Nanobody variants against a Hyphomicrobiales cupin

The target is a cupin from Hyphomicrobiales: MTASVKVRRLRADASGLSRFDTFEIERAMTIFAPPALPFPVSKPTSASRFVLLQLPAGWIGERHPSPARQILFCLAGCVRVTPGAGKPVTVGVGDTWLMEDTTGSGHKTEVISHVPFEAAVVQIPDEELR

The starting nanobody, numbered sequentially rather than by an antibody scheme: QVQLVESGGGLVQPGGSLRLSCVASGFTAIRTAANWFRQAPGKEREFVAGVGGRDGRTYYADSVKGRFTVSRDDAKNTVYLQMNSLKPEDTGVYYCKRRHPDGIGDLWGQGTQVTVSS

Predicted starting complex, target first:
Amino acid sequence: MTASVKVRRLRADASGLSRFDTFEIERAMTIFAPPALPFPVSKPTSASRFVLLQLPAGWIGERHPSPARQILFCLAGCVRVTPGAGKPVTVGVGDTWLMEDTTGSGHKTEVISHVPFEAAVVQIPDEELR
Amino acid sequence: QVQLVESGGGLVQPGGSLRLSCVASGFTAIRTAANWFRQAPGKEREFVAGVGGRDGRTYYADSVKGRFTVSRDDAKNTVYLQMNSLKPEDTGVYYCKRRHPDGIGDLWGQGTQVTVSS
Repeated sequence: MTASVKVRRLRADASGLSRFDTFEIERAMTIFAPPALPFPVSKPTSASRFVLLQLPAGWIGERHPSPARQILFCLAGCVRVTPGAGKPVTVGVGDTWLMEDTTGSGHKTEVISHVPFEAAVVQIPDEELR
Repeated sequence: QVQLVESGGGLVQPGGSLRLSCVASGFTAIRTAANWFRQAPGKEREFVAGVGGRDGRTYYADSVKGRFTVSRDDAKNTVYLQMNSLKPEDTGVYYCKRRHPDGIGDLWGQGTQVTVSS
């Protein structure tokens, strides 16, 4: 079993159509919290601010680009994300979604769970994760 | 107080040109992405053109590629859309969208009407 984390990344192509791809964040055994023994930790990524958001069950958003470059961690519920091109992607508990489609036509988000969708959304400075 | 103000719309004949401006007021929009959208009556709002924040890359919907040019002048806090070879299908209200300065969500302008007579 690898220690990597799969991240769903959404970014616009030259025509402004957002598309998903996947990349992995590696974790290495790290002395992170001495005197604790080492455990797997990813390379640090700078972040500016975060919010906690909730979308009610049955919520349907209009297609829009992401307002900023940001990474979403799903805490509860589940959404279906329809990109500009390609198949929809489901984002549920434990999934990670990097939004980079700040230009272009964007994506559509729909809450498909019976419970509200809850997530932490962390803004990533433009200089990070290059 | 914080707003985006579009201007430059109007009535033009097919084949004509217009230049739209979007001025950020009450904040500085340096190195942020800017997008132009349009909406025709009875249709959904659609992406037209955009310019990336950090990289300055430009993006164009297929329907406008080669005819429209987006640009950004950070010193004037302004984004432009040069529209050439206009067609009746380009008729609609054109909106500017940028990141809200408080860091959360989008800021939209009020829109400017573009009418291309058939």

All structures and binding outcomes here are computational predictions, and none has been measured.

The first variant is A33P/Y59W/R99S/D102K, spread over the binder's three CDR loops. The starting design has no reliable pose, so the old residues' contacts are unknown. The replacements are predicted to impair binding. The variant cannot be placed reliably either, which leaves no contacts to explain the result.

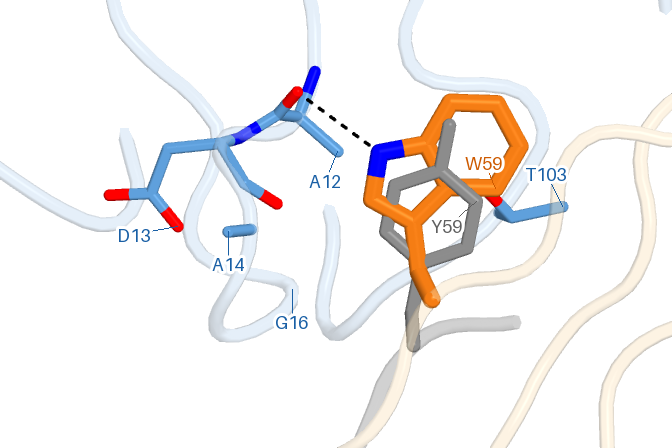
Y59W near target A12, D13, A14 and T103, with the old side chain gray, the new one orange and target residues blue. Throughout, dashed lines are the polar contacts of just the one model drawn; the discussion ignores those that don't recur across predictions.

R31G/D102E, also made from the unplaced starting design, removes an arginine from CDR1 and lengthens an acidic side chain in CDR3. The pair is predicted to improve binding and becomes the running best. A pose now emerges, in which the backbone of binder E102 hydrogen bonds to target R49 and binder G31 makes no consistent contact. Losing the bulky arginine may let the loops settle, but either replacement could be responsible.

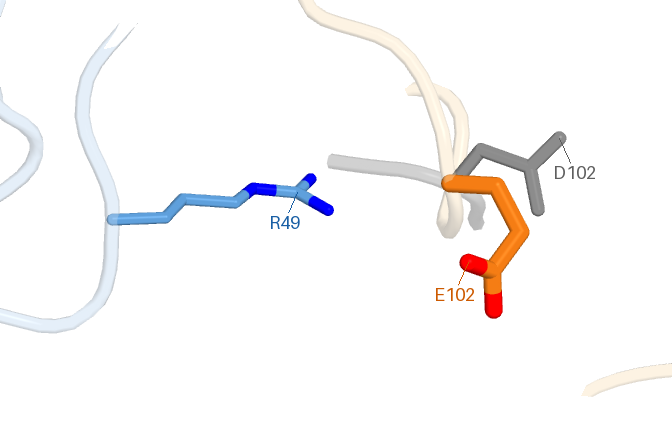
D102E beside target R49.

Next comes N35L/H100D/I104V/G105Y. Binder N35, in CDR1, hydrogen bonds to the backbone of target T102 and G104 and rests against T103. In CDR3, I104 lies against target V51, while H100 and G105 graze target R49 and P67, respectively. This set is predicted to impair binding greatly, and no dependable pose remains. Leucine cannot make the asparagine's side-chain hydrogen bonds, a plausible cause among the four changes.

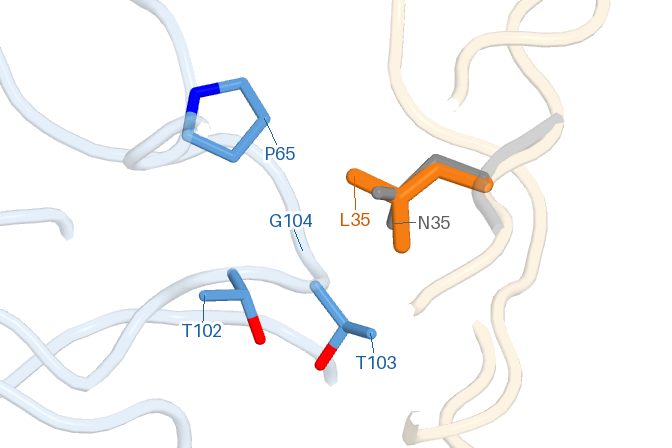
N35L laid onto the earlier design's pose, near target T102, T103 and G104.

I104F alone enlarges the CDR3 residue that meets target V51. It is predicted to improve binding and is carried forward. The phenylalanine reaches target R49, F50, V51, V121 and Q123, all in strands. Binder R99 gains a hydrogen bond to target Q123, and the backbone of binder P101 loses one to target R49. The gain belongs to this one replacement, probably because the broad ring covers a partly hydrophobic surface that isoleucine reaches only at its edge.

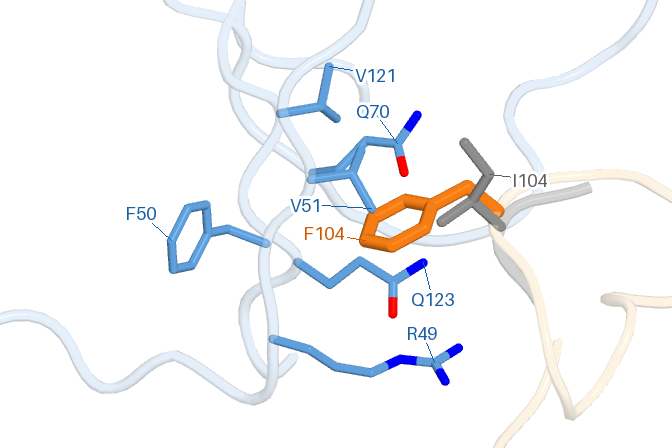
I104F among target R49, F50, V51, Q70, V121 and Q123.

G103L/D106S changes CDR3 on both sides of that phenylalanine. Binder G103 bonds through its backbone to target R49, and binder D106 skims target H64, P65 and P67. Predicted binding improves, making this the running best. L103 keeps the backbone bond and S106 only brushes P67. The backbone of binder F104 gains a hydrogen bond to target Q123, while binder K65 and R99 lose their packing with target S15 and P67. Neither new side chain adds a contact, so the benefit may come from a less flexible or better seated loop.

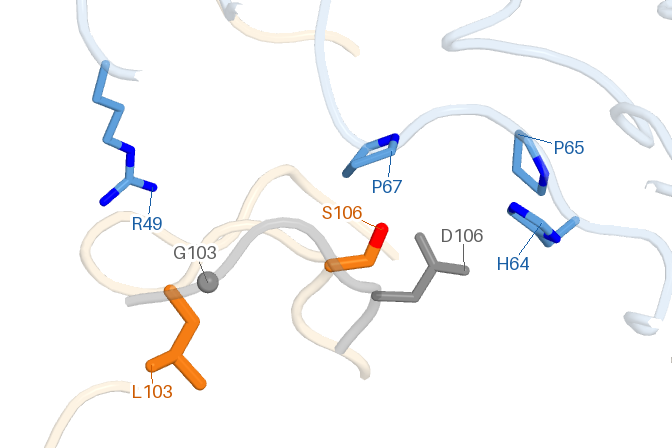
G103L/D106S with target R49, H64, P65 and P67.

R99I/L103R moves a positive charge along CDR3. Binder R99 lies against target A68 and hydrogen bonds to Q123, though it sits near the like charge of target R49, to which the L103 backbone bonds. The pair is predicted to impair binding sharply. I99 retains only the A68 contact, and R103 keeps the backbone bond. The backbones of binder H100 and P101 now bond to R49, but binder F104 loses its bond to Q123 and binder R54 its salt bridge to target E127. The loop seems to shift, and R49 may also repel the new arginine.

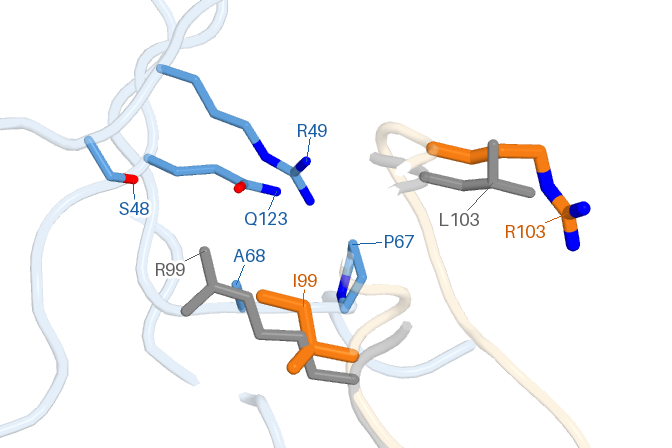
R99I/L103R with target R49, A68 and Q123.

In G31K/N35Q/G50W/S106V, binder N35 is the residue bonded to the target's T102–G104 loop, while binder G31, G50 and S106 lightly touch target D126, T103 and P67, respectively. Predicted binding is severely impaired, and the pose becomes uncertain. Glutamine keeps the amide but may carry it too far out, and tryptophan may crowd target T103.

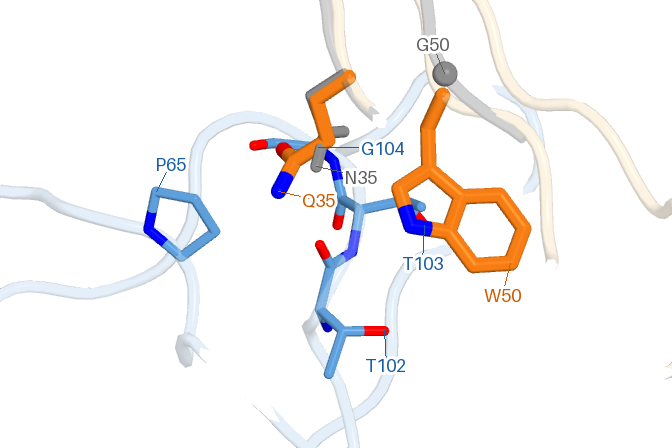
N35Q/G50W laid onto the earlier design's pose, near target T102, T103 and G104.

R54S/T58S/L103M/S106H spans CDR2 and CDR3. Binder R54 lies against target D126, bonds to it through the backbone and forms a salt bridge with E127. Binder T58 and S106 graze target A14 and P67, and L103 has its backbone bond to target R49. The variant is predicted to impair binding. S54 contacts both acidic residues without either polar bond, S58 has no stable contact, and M103 keeps its bond. H106 gains packing with target P65 and P67 and a hydrogen bond to the P65 backbone, while binder F104 loses its bond to target Q123. The lost polar bonds may outweigh these additions.

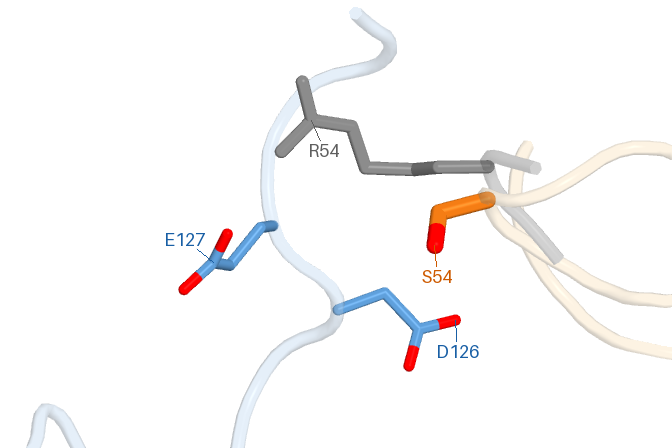
R54S beside target D126 and E127.

G53Y/R99L replaces a CDR2 glycine at the edge of target D126 and the CDR3 arginine that meets target A68 and Q123. A large impairment of binding is predicted. Y53 settles against D126 and L99 against target P67 and A68, but position 99 no longer bonds to Q123, nor the binder R54 backbone to D126. As with R99I/L103R, binder H100 and P101 gain backbone bonds to target R49, suggesting that a hydrophobic residue at 99 rearranges CDR3 unfavorably.

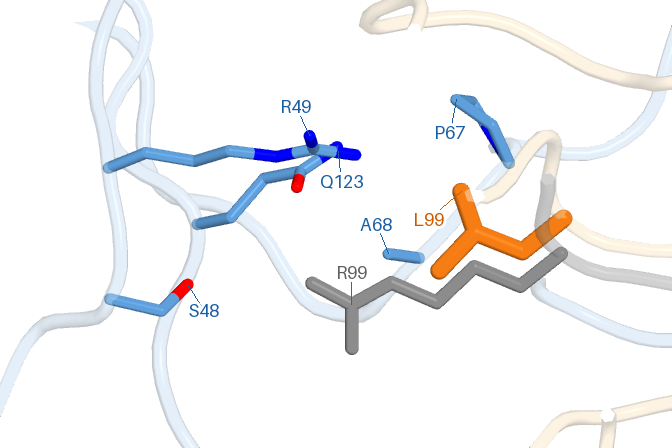
R99L with target R49, P67, A68 and Q123.

N35E/S106V alters the binder asparagine that bonds to target T102 and G104 and the serine that skims target P67. It is predicted to impair binding heavily, leaving no trustworthy pose. A charged glutamate cannot donate hydrogen bonds as asparagine does and is costly to bury, which likely matters more than the peripheral valine.

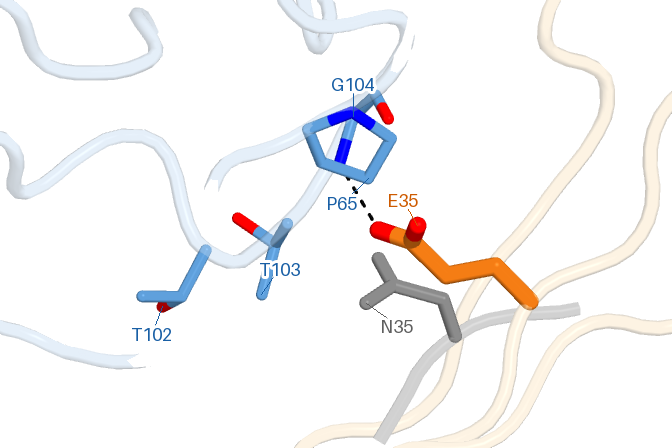
N35E with target P65, T102, T103 and G104.

K97V/P101F lies in CDR3, where K97 rests on target P65 and P101 just reaches target R49. Predicted binding is essentially unchanged, and the running best stays. V97 loses the contact, the F101 backbone bonds to R49, and binder F37 picks up target S105. Binder R54 loses its bonds to target D126 and E127, and binder F104 its bond to Q123. The gains and losses may simply cancel.

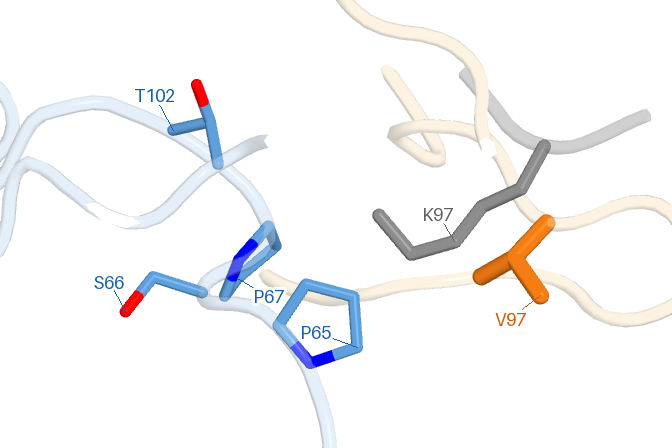
K97V near target P65, S66, P67 and T102.

I30A/A33P/R54T/T58L changes CDR1 and CDR2. Binder I30 has no regular partner, A33 sits against target T102, R54 engages target D126 and E127, and T58 grazes target A14. Together the replacements are predicted to improve binding, and all four enter the running best. T54 gives up the salt bridge but keeps the packing and backbone bond with D126, adding a side-chain hydrogen bond to it. A30, P33 and L58 have the same contacts as their predecessors. Binder R99 no longer sits close to target R49, and both R99 and F104 lose their bonds to target Q123, so those bonds appear dispensable. The threonine hydroxyl, a proline-stiffened CDR1 and reduced charge repulsion could each contribute.

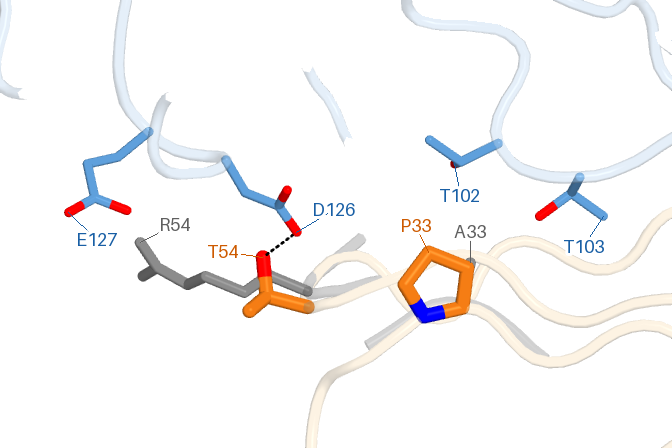
R54T/A33P with target T102, T103, D126 and E127.

G53A/G105D gives side chains to two binder glycines that lightly touch target D126 and P67. The prediction is impaired binding. A53 presses against D126, while D105 still only skims P67. The backbone of binder T54 loses its bond to D126, although binder R99 regains its bond to target Q123. As with tyrosine, even a methyl group at 53 may disturb the neighboring backbone, though the new aspartate could share the blame.

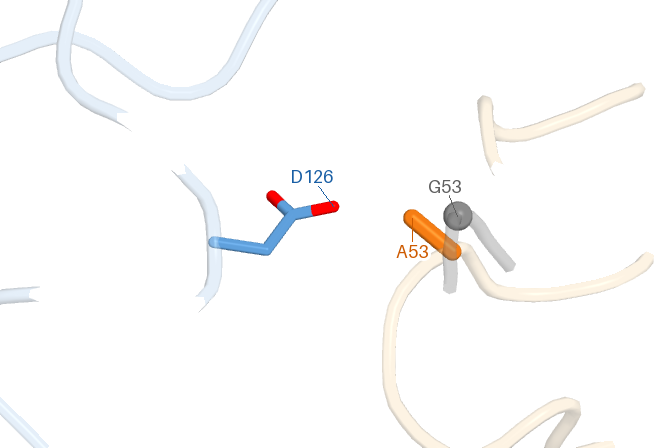
G53A beside target D126.

N35H/G53N replaces the binder asparagine on the target's T102–G104 loop and the glycine by target D126. It is predicted to impair binding strongly, and the binder can no longer be placed with confidence. Histidine can hydrogen bond, but its ring probably fails to match the small amide's geometry, and CDR2 again loses a glycine.

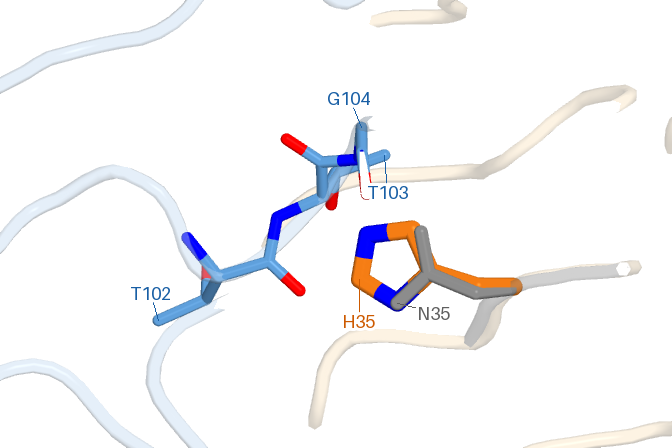
N35H laid onto the earlier design's pose, near target T102, T103 and G104.

In G52Y/Y59V/R99L/E102F, binder G52 brushes target T103, and Y59 spreads across target A12, D13, A14 and T103. Binder R99 contacts target A68, and the E102 backbone bonds to target R49. Predicted binding is greatly impaired, with no reliable pose to inspect. Valine is probably too short to cover the tyrosine's surface, and a ring at 52 may collide with the target loop.

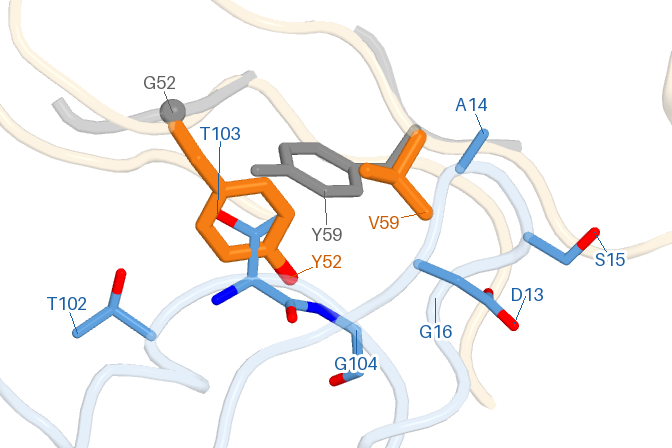
Y59V/G52Y laid onto the earlier design's pose, near target D13, A14, T102 and T103.

P33L/N35Y/G52R/L103W enlarges three binder residues that meet the target's T102–G104 loop, plus the leucine whose backbone bonds to target R49. The set is predicted to impair binding severely and yields no settled pose. So much added bulk likely leaves the target loop too little room.

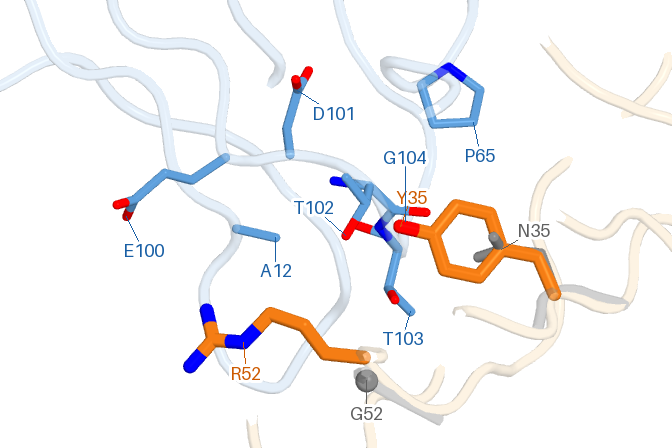
N35Y/G52R laid onto the earlier design's pose, near target E100, D101, T102, T103 and G104.

N35R/G50S/L103R/F104L acts on two regions. Binder N35 and G50 face the target loop around T103, while the L103 backbone bonds to target R49 and F104 covers the strands around target V51 and V121. Binding is predicted to be sharply impaired, and the pose is unresolved. Arginine is probably too long for position 35, and leucine would cover less of the strands than phenylalanine.

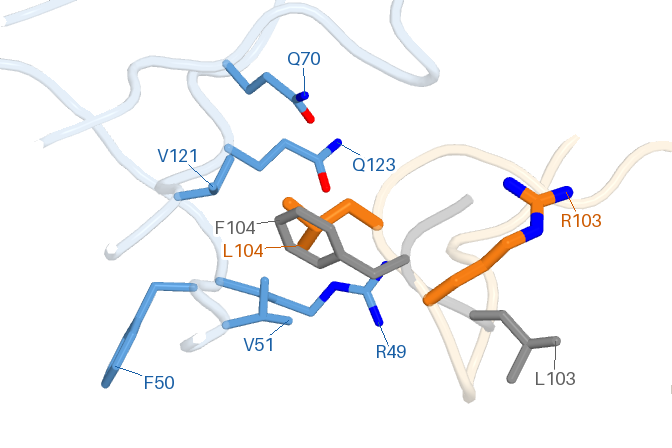
F104L/L103R with target R49, F50, V51, V121 and Q123.

The overall best design is I30A/R31G/A33P/R54T/T58L/D102E/G103L/I104F/D106S. These replacements are predicted to improve binding greatly over the start, with moderate confidence in the modelled interface.

Its sequence: QVQLVESGGGLVQPGGSLRLSCVASGFTAAGTPANWFRQAPGKEREFVAGVGGTDGRLYYADSVKGRFTVSRDDAKNTVYLQMNSLKPEDTGVYYCKRRHPELFGSLWGQGTQVTVSS

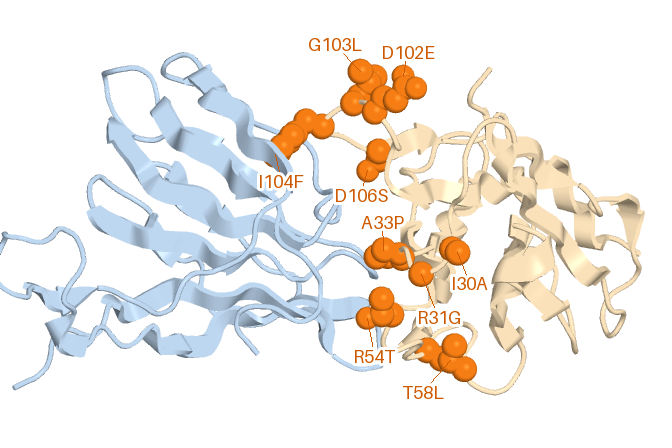
The whole final complex, with the target pale blue, the binder pale orange and side chains that differ from the start as orange spheres.

The predictions favor phenylalanine at binder position 104, covering the target strands around V51 and V121, and this is the only preference shown by a lone replacement. Beside it, binder E102 and L103 hold target R49 through their backbones, and arginine is favored at 99, against target A68. The target's T102–G104 loop appears to want the small amide of binder N35, with compact P33, G50 and G52 around it. In CDR2, the predictions favor threonine at 54 to bond with target D126 and tyrosine at 59 to cover target A12–A14. The binder's framework completes the interface, with F37 on target P65, F47 on target G16 and T103–S105, and Y60, D62 and K65 hydrogen bonding to target A14 or S15.

The clearest thing to avoid is replacing binder N35, since every variant that does so loses its predicted pose. Side chains at binder glycines 50, 52, 53 and 105, an aliphatic residue at 99 and arginine at 103 are also disfavored, though each of these warnings rests on variants with several replacements.